Biochemist: The target is Bis(5'-nucleosyl)-tetraphosphatase [asymmetrical] from Archaea, possibly one domain of it, and the binder is a 72-residue minibinder.
Target sequence: MGGTGRQAAGTCTAPKRETSAGAVIFREERGSRVYLLLNYPSGHWDFVKGRMEGGESPRQTIVREAREETGIDDLEFVGGMERVIRYEFRLRGRPVQKKVIFHLARTRTSSVTISHEHRGYTWLGYGESMRKVTYENARIVLGAAERRLARRSAGRSPARGPREAGRAAAH
Starting binder: MKTQEEIAEEYYKEAEKIAKSSLSLEERKKNLHELQEKYDKIAKAEHPDISDETLNWLAWMRQSLLLKYKNN

Structure prediction before any mutation:
Amino acid sequence: MGGTGRQAAGTCTAPKRETSAGAVIFREERGSRVYLLLNYPSGHWDFVKGRMEGGESPRQTIVREAREETGIDDLEFVGGMERVIRYEFRLRGRPVQKKVIFHLARTRTSSVTISHEHRGYTWLGYGESMRKVTYENARIVLGAAERRLARRSAGRSPARGPREAGRAAAH
Amino acid sequence: MKTQEEIAEEYYKEAEKIAKSSLSLEERKKNLHELQEKYDKIAKAEHPDISDETLNWLAWMRQSLLLKYKNN
């Protein structure tokens, strides 16, 4: 079994695995939902997201990135929505398997302080957000978020008795 | 001389043509991968300090185009 043992690093090595986490962040304004979109340096519009750092859960990454990118620090996660986008690319000749995990979170914060890395932000309703996001990946994630939230609206107000102390899924 | 936004627009136009084509999914992926490597070089030549995160964004766009035209 020693004929073609391990070759130089450039030969069919296992792909590097990278995981990022992001969130569809929404708030309610006069009974209507609005979603947060950020403008990235390329000019495209998308959600808060970033690379998971050592030992972080997806939720921990989202909280950190939202604070860093937008100043939002009051996220309340909505269970029952997780969307994973997977793709592969090369970075410096090495294959990378990339995964981005999206969750859904509410905020009461409307005043956003974007980091220097972003060109701007906006809050838009569902239809306008679907037109505004630049890429299909974001449209797919946004649709999943709206479907999740619309179910709660149709099934009645799940937060009607919020003193239910942490019954997030009591929706 | 080209801004990151201009590079992104040029890449998107070429990538969209490949994604919309009648080539098989495997062929479209191969051609899009080659295009991304071309634009990685252009981006680094115009912006030598461009980060890996920004180049990762080109891959994000490529994947989004493949999803948009998955039934071609």
Every structure and every outcome we discuss is computed by a structure prediction model; no assay has measured binding. The first step makes three changes in the binder's helix 3: N56I, A59Q and W60R. How does the complex respond?

Structural biologist: The trio is predicted to stabilize the complex by a large margin, so all three changes carry forward. N56 hydrogen-bonds to the target's Y87 and lies against its F89; I56 gives up that bond and rests on F89 and L91. A59 touches Y87 and F89, whereas Q59 reaches F89 and R90 and hydrogen-bonds to the backbone of R90. W60 covers a wide patch and bonds to D46; R60 keeps only Y87 and Y135 from that list. The binder also shifts, and Q63 and S64 gain hydrogen bonds to the backbones of E88 and E136. A likely reason is that a greasy side chain suits F89 and L91, but the changes came together and none can be credited alone.

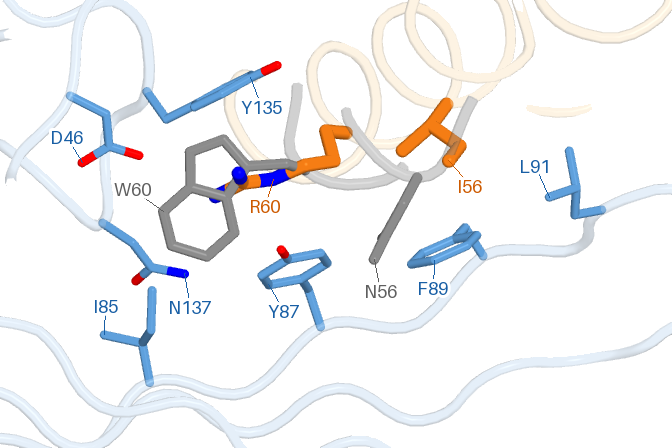
Binder changes W60R and N56I beside target residues D46, I85, Y87, F89, L91, Y135 and N137, with old side chains gray, new ones orange and the target's blue. These views use one predicted model apiece and draw its polar contacts as dashes; the text goes by what most predictions agree on, which may be fewer bonds.

Biochemist: With I56, Q59 and R60 in the incumbent, helix 3 now takes Q59F, R60M and L67F. That swaps two polar side chains for hydrophobic ones and a leucine for an aromatic ring. What happens?

Structural biologist: This step is predicted to destabilize the complex strongly, and the incumbent stays. In the incumbent, Q59 bonds to the backbone of R90, R60 lies against Y87 and Y135, and L67 sits on the target's E136, N137 and I140. For the variant, the model settles on no reliable placement, so there are no new contacts to read. One inference is that F59 cannot replace the hydrogen bond of Q59, though the blame can't be divided.

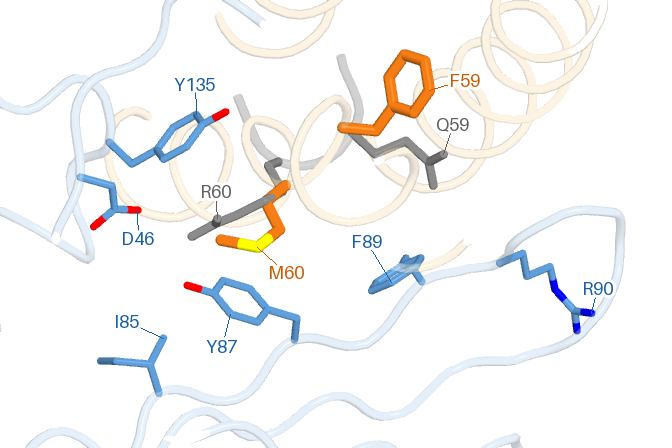
Binder changes R60M and Q59F, with target residues D46, I85, Y87, F89, R90 and Y135.

Biochemist: Another set on the same helix: Q59G, R60K and Q63E. Position 60 stays positive, 59 loses its side chain and 63 becomes negative. Does the incumbent hold?

Structural biologist: It does, because the set is predicted to destabilize the complex by a wide margin. Q59 and Q63 each hydrogen-bond to target backbone, at R90 and E88 respectively, and R60 rests on Y87 and Y135. Once again the variant has no dependable placement. Glycine has no side chain to bond with, which may contribute. K60 keeps the charge, yet it comes with two other changes, so this is no clean test of lysine.

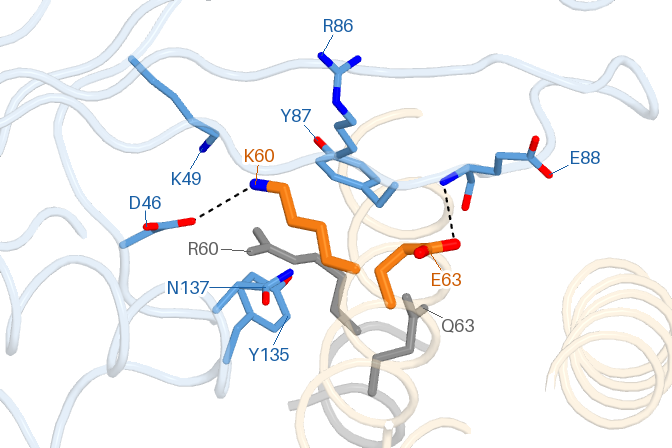
Binder changes R60K and Q63E, with target residues D46, K49, R86, Y87, E88, Y135 and N137.

Biochemist: What about E53S, R60V and S64F, again in helix 3? Two charges go, and a small polar residue becomes a large aromatic one.

Structural biologist: A large loss: the step is predicted to destabilize the complex, and nothing carries forward. E53 only grazes P41 and S42, and S53 does little more at S42. V60 swaps Y135 for F89 while staying on Y87. S64 touches Y135 and bonds to the backbone of E136; F64 instead lies on I85, Y87 and N137. The binder shifts, and L67 loses E136, N137 and I140, although K68 gains a salt bridge with E136. The bulk of F64 may be what displaces the helix, but that remains an inference.

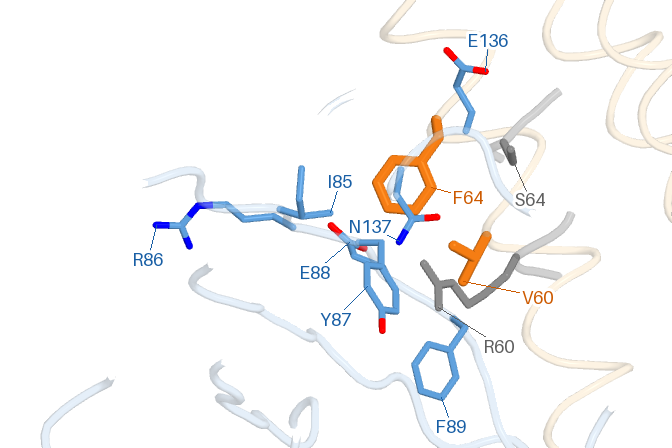
Binder changes S64F and R60V, with target residues I85, R86, Y87, E88, F89, E136 and N137.

Biochemist: Now the changes spread out: Y12R in helix 1, D40T in helix 2 and W57Y in helix 3. Where does that leave the incumbent?

Structural biologist: Replaced. This set is predicted to stabilize the complex, a plain gain rather than a large one, and all three changes are kept. Neither position 12 nor position 40 has a lasting contact with the target before or after. Y57 rests on Y135 just as W57 does, so an aromatic ring stays there. Elsewhere, E5 gains a salt bridge with the target's R119, and E53 settles against S42. The contacts don't show which change brings the benefit.

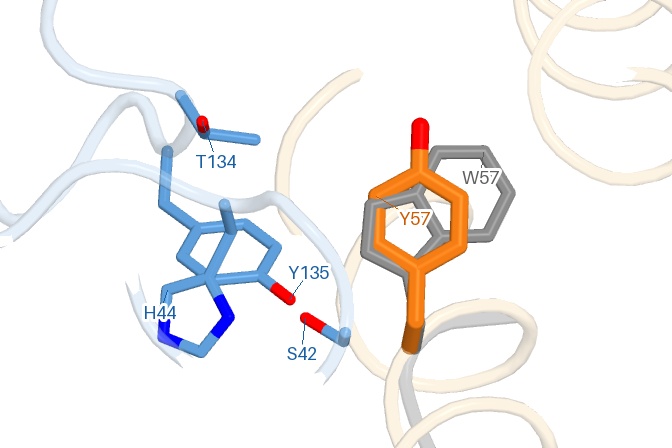
Binder change W57Y, with target residues S42, H44, T134 and Y135.

Biochemist: From this new incumbent, take Q59E, S64R and L67K. All three put charge on helix 3. What is the outcome?

Structural biologist: The complex is predicted to be strongly destabilized, so the incumbent stands. E59 keeps F89 but loses R90 and the bond to its backbone. R64 still touches Y135 but sits near the target's R139, and K67 has no lasting contact where L67 covers E136, N137 and I140. The binder shifts: Q4 and E5 pick up loop contacts, while E53, I56 and M61 lose S42, L91 and Y135. Repulsion between R64 and R139 is a plausible contributor.

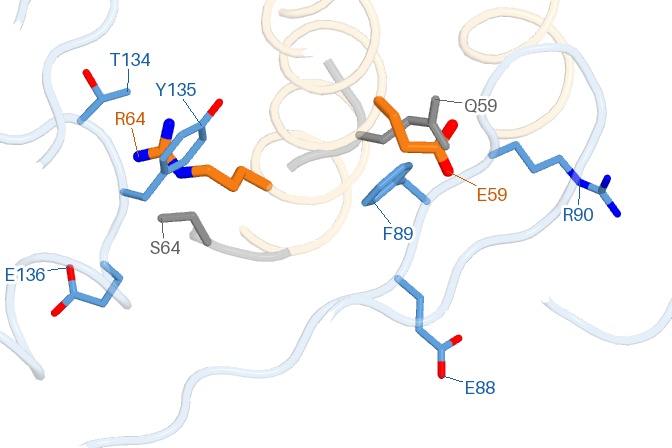
Binder changes Q59E and S64R, with target residues E88, F89, R90, T134, Y135 and E136.

Biochemist: Same three positions, different chemistry: Q59A, S64D and L67Q. How does that fare?

Structural biologist: It is also predicted to destabilize the complex by a large margin; the incumbent is unchanged. What is at stake is the Q59 bond to the backbone of R90, the S64 bond to the backbone of E136 and the hydrophobic cover from L67. No trustworthy placement emerges for the variant. A59 is too short and nonpolar to replace the glutamine's bond, a likely but not isolated cost.

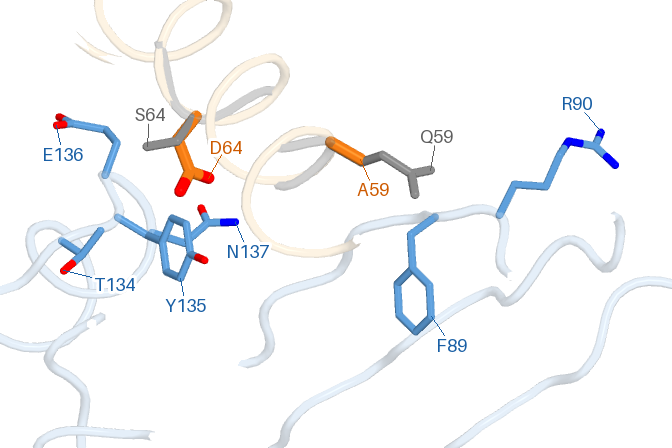
Binder changes Q59A and S64D, laid onto the earlier design's pose, with target residues F89, R90, T134, Y135, E136 and N137.

Biochemist: Next, Q59V, R60Y and S64R. Position 60 trades its charge for an aromatic ring. Better or worse?

Structural biologist: Far worse: the step is predicted to destabilize the complex, and the incumbent remains. V59 loses all lasting target contact. In the incumbent R60 forms a salt bridge with D46 while lying on Y87 and Y135; Y60 keeps both tyrosines but not the salt bridge. R64 loses Y135 and ends up near R139, a like charge. The binder shifts, and I56 and M61 lose L91 and Y135. The missing charge pair at D46 may matter, alongside the other two changes.

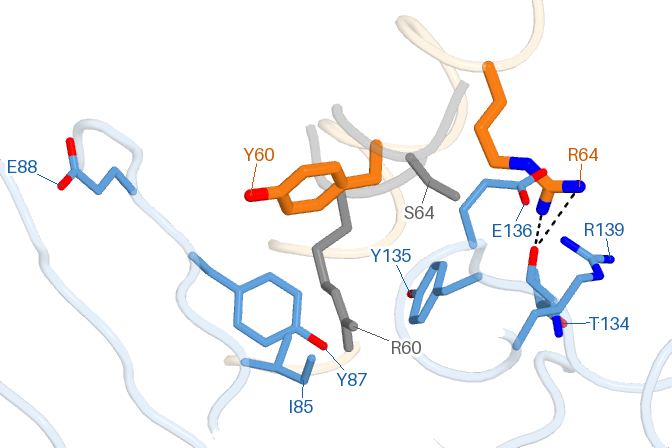
Binder changes R60Y and S64R, with target residues I85, Y87, E88, T134, Y135, E136 and R139.

Biochemist: Consider E53S, L55F and Y57V on helix 3. What does the model say?

Structural biologist: That they are predicted to destabilize the complex strongly, leaving the incumbent in place. Before the changes, E53 rests on S42 and Y57 on Y135, while L55 has no lasting target contact. The variant's placement is too uncertain to interpret. V57 lacks the aromatic ring that faces Y135, which may be part of the loss, but L55F could equally be involved.

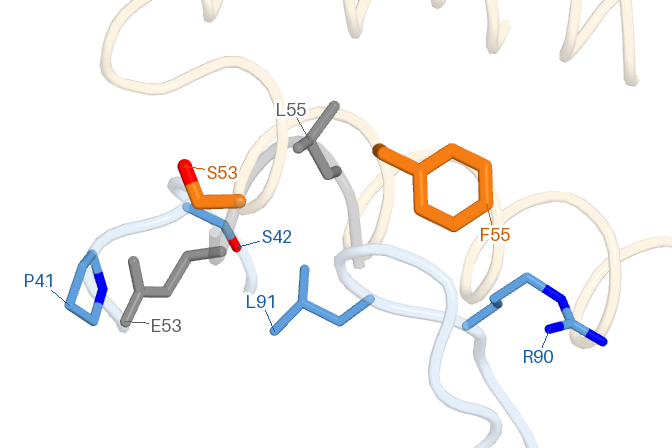
Binder changes L55F and E53S, laid onto the earlier design's pose, with target residues P41, S42, R90 and L91.

Biochemist: Then E5K in helix 1, with I56E and R60N in helix 3. The charge at 5 flips, 56 gains one and 60 loses one. The result?

Structural biologist: A plain loss: the set is predicted to destabilize the complex, and the incumbent is kept. K5 lies on G43 and R119, but its charge now matches R119 where E5 had a salt bridge. E56 trades L91 for Y87, a hydrogen bond there and a salt bridge with K98. N60 keeps Y87 and Y135 without the D46 salt bridge. A few polar contacts appear nearby, yet M61 loses Y135 and L67 loses I140. Losing the charge pairs at R119 and D46 may outweigh the new one at K98.

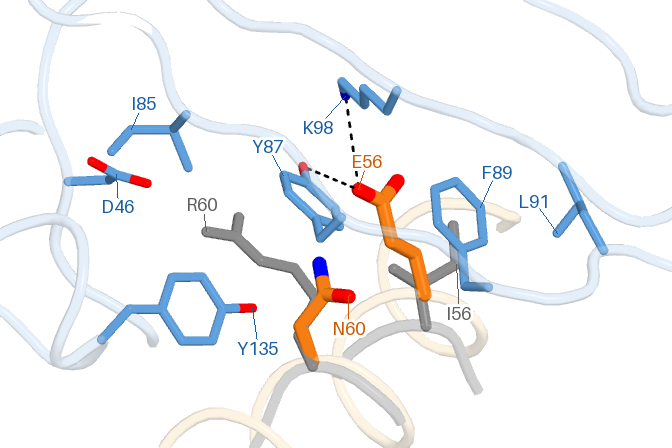
Binder changes R60N and I56E, with target residues D46, I85, Y87, F89, L91, K98 and Y135.

Biochemist: And L58F, Q59A and Q63H?

Structural biologist: This step is predicted to destabilize the complex by a large margin, so the incumbent stays. Position 58 has no lasting target contact with either residue. A59 still touches F89 but loses R90 and its backbone bond. H63 keeps the bond to the backbone of E88 and adds contact with Y87. Y57 also gains H44, and R60 a hydrogen bond to N137. The lost Q59 bond may contribute, but the contacts don't account for so large a drop.

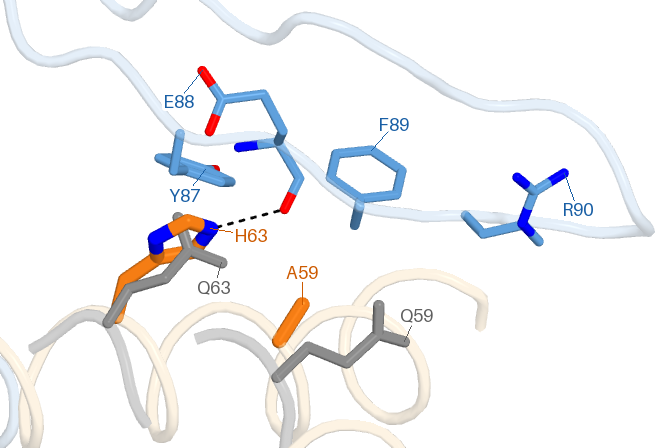
Binder changes Q63H and Q59A, with target residues Y87, E88, F89 and R90.

Biochemist: Try E5R and E53R, plus the subtle I56L. Two negative side chains become positive.

Structural biologist: The outcome is plainly worse: the complex is predicted to be destabilized, and no change is adopted. R5 loses the salt bridge and sits near R119 with the same charge. R53 moves from S42 to P41. L56 keeps F89 but drops L91. Repulsion at R119 is the simplest inference, though the other two changes may share the cost.

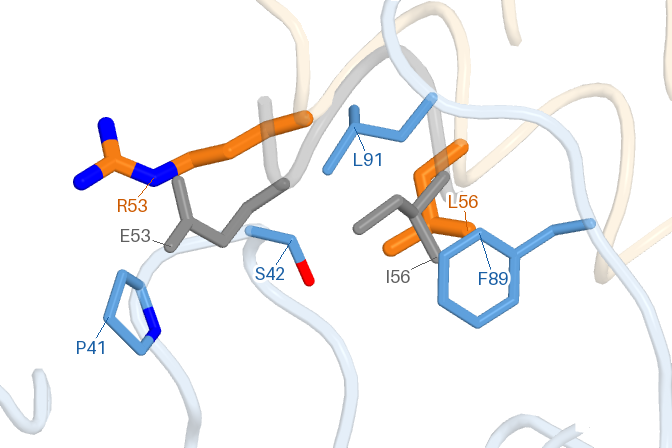
Binder changes I56L and E53R, with target residues P41, S42, F89 and L91.

Biochemist: Now Y57A, S64D and K68G, two of them stripping a side chain back. What follows?

Structural biologist: A large predicted loss; the set is predicted to destabilize the complex, and the incumbent holds. A57 only brushes S42 and Y135, and G68 only brushes E136, which K68 had covered. D64 actually adds contact, touching Y135 and E136 and bonding to the backbones of E136 and N137. Meanwhile L67 loses E136 and I140. Lost side-chain bulk is a reasonable inference, and the extra bonds of D64 evidently don't rescue the set.

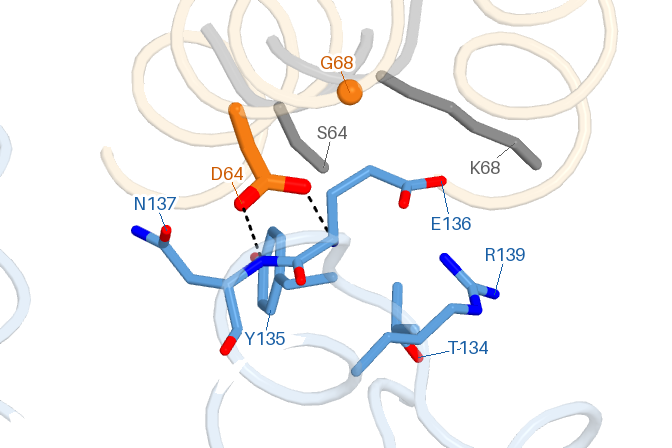
Binder changes S64D and K68G, with target residues T134, Y135, E136, N137 and R139.

Biochemist: What of E5A in helix 1 with L67D and K68Q near the end of helix 3?

Structural biologist: These are predicted to destabilize the complex, plainly but not drastically, and the incumbent stays. A5 still touches R119 but has no charge for a salt bridge. D67 loses all three of L67's partners, and Q68 loses E136. Y57 gains S42 and H44, while E53 loses S42 and Q63 its bond to the backbone of E88. Swapping hydrophobic L67 for a charged side chain probably costs contact with I140.

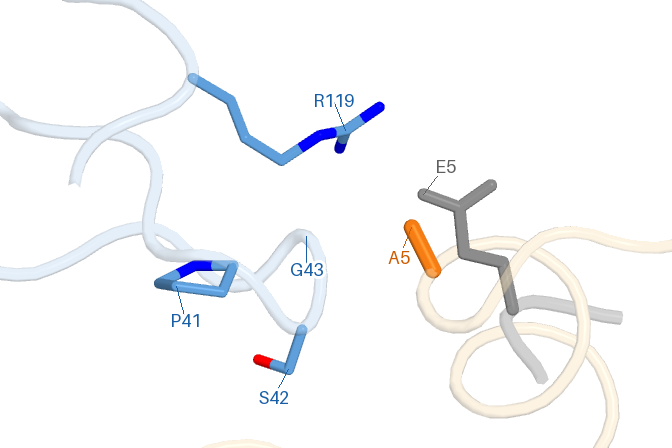
Binder change E5A, with target residues P41, S42, G43 and R119.

Biochemist: Consider Q59K, R60D and M61S, three neighbors on helix 3. Does this set displace the incumbent?

Structural biologist: No; it is predicted to destabilize the complex by a large margin. The incumbent has Q59 bonded to the backbone of R90, R60 paired with D46 and M61 resting on Y135. The variant's placement is unreliable, so its own contacts stay unknown. D60 would bring a negative charge toward D46, a likely problem, but it is not tested alone.

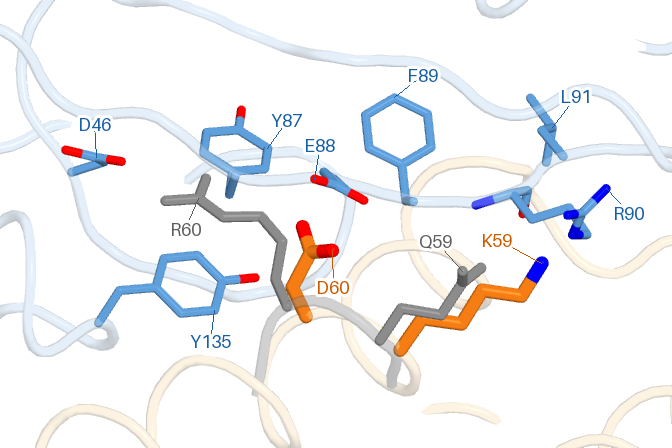
Binder changes R60D and Q59K, laid onto the earlier design's pose, with target residues D46, Y87, E88, F89, R90, L91 and Y135.

Biochemist: Which design is best overall, then, and what does this target want from a binder?

Structural biologist: The best is the incumbent set by the step with Y12R, D40T and W57Y, which also carries N56I, A59Q and W60R. It is predicted to be far better than the start.
Final binder: MKTQEEIAEEYRKEAEKIAKSSLSLEERKKNLHELQEKYTKIAKAEHPDISDETLIYLQRMRQSLLLKYKNN

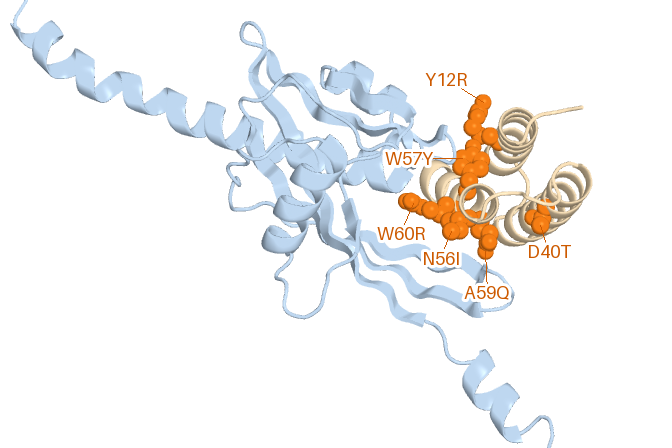
The whole final complex, with the target pale blue, the binder pale orange and the side chains that differ from the start as orange spheres.

Biochemist: And the lessons, position by position?

Structural biologist: Helix 3 carries most of the interface, with E5 of helix 1 adding a charge pair. At 56, the predictions favor isoleucine against F89 and L91; the sets with glutamate or leucine there do worse. At 57 they favor an aromatic ring on Y135, with tyrosine in the best design and valine and alanine only in losing sets.

At 59, keep glutamine, which reaches the backbone of R90: every set replacing it loses heavily, whether with a small, greasy or charged residue. At 60, arginine pairs with D46 and lies along Y87 and Y135; no set that replaces it wins, even with lysine. At 64, small, polar serine fits beside Y135 and E136; avoid arginine near R139, and be wary of bulk or negative charge. At 67, leucine suits E136, N137 and I140, and polar or charged substitutes lose its contacts. At 5, a negative charge suits R119, so avoid positive ones.

The doubt is the same throughout: changes always came in threes, so these are preferences of the predictions, not isolated effects.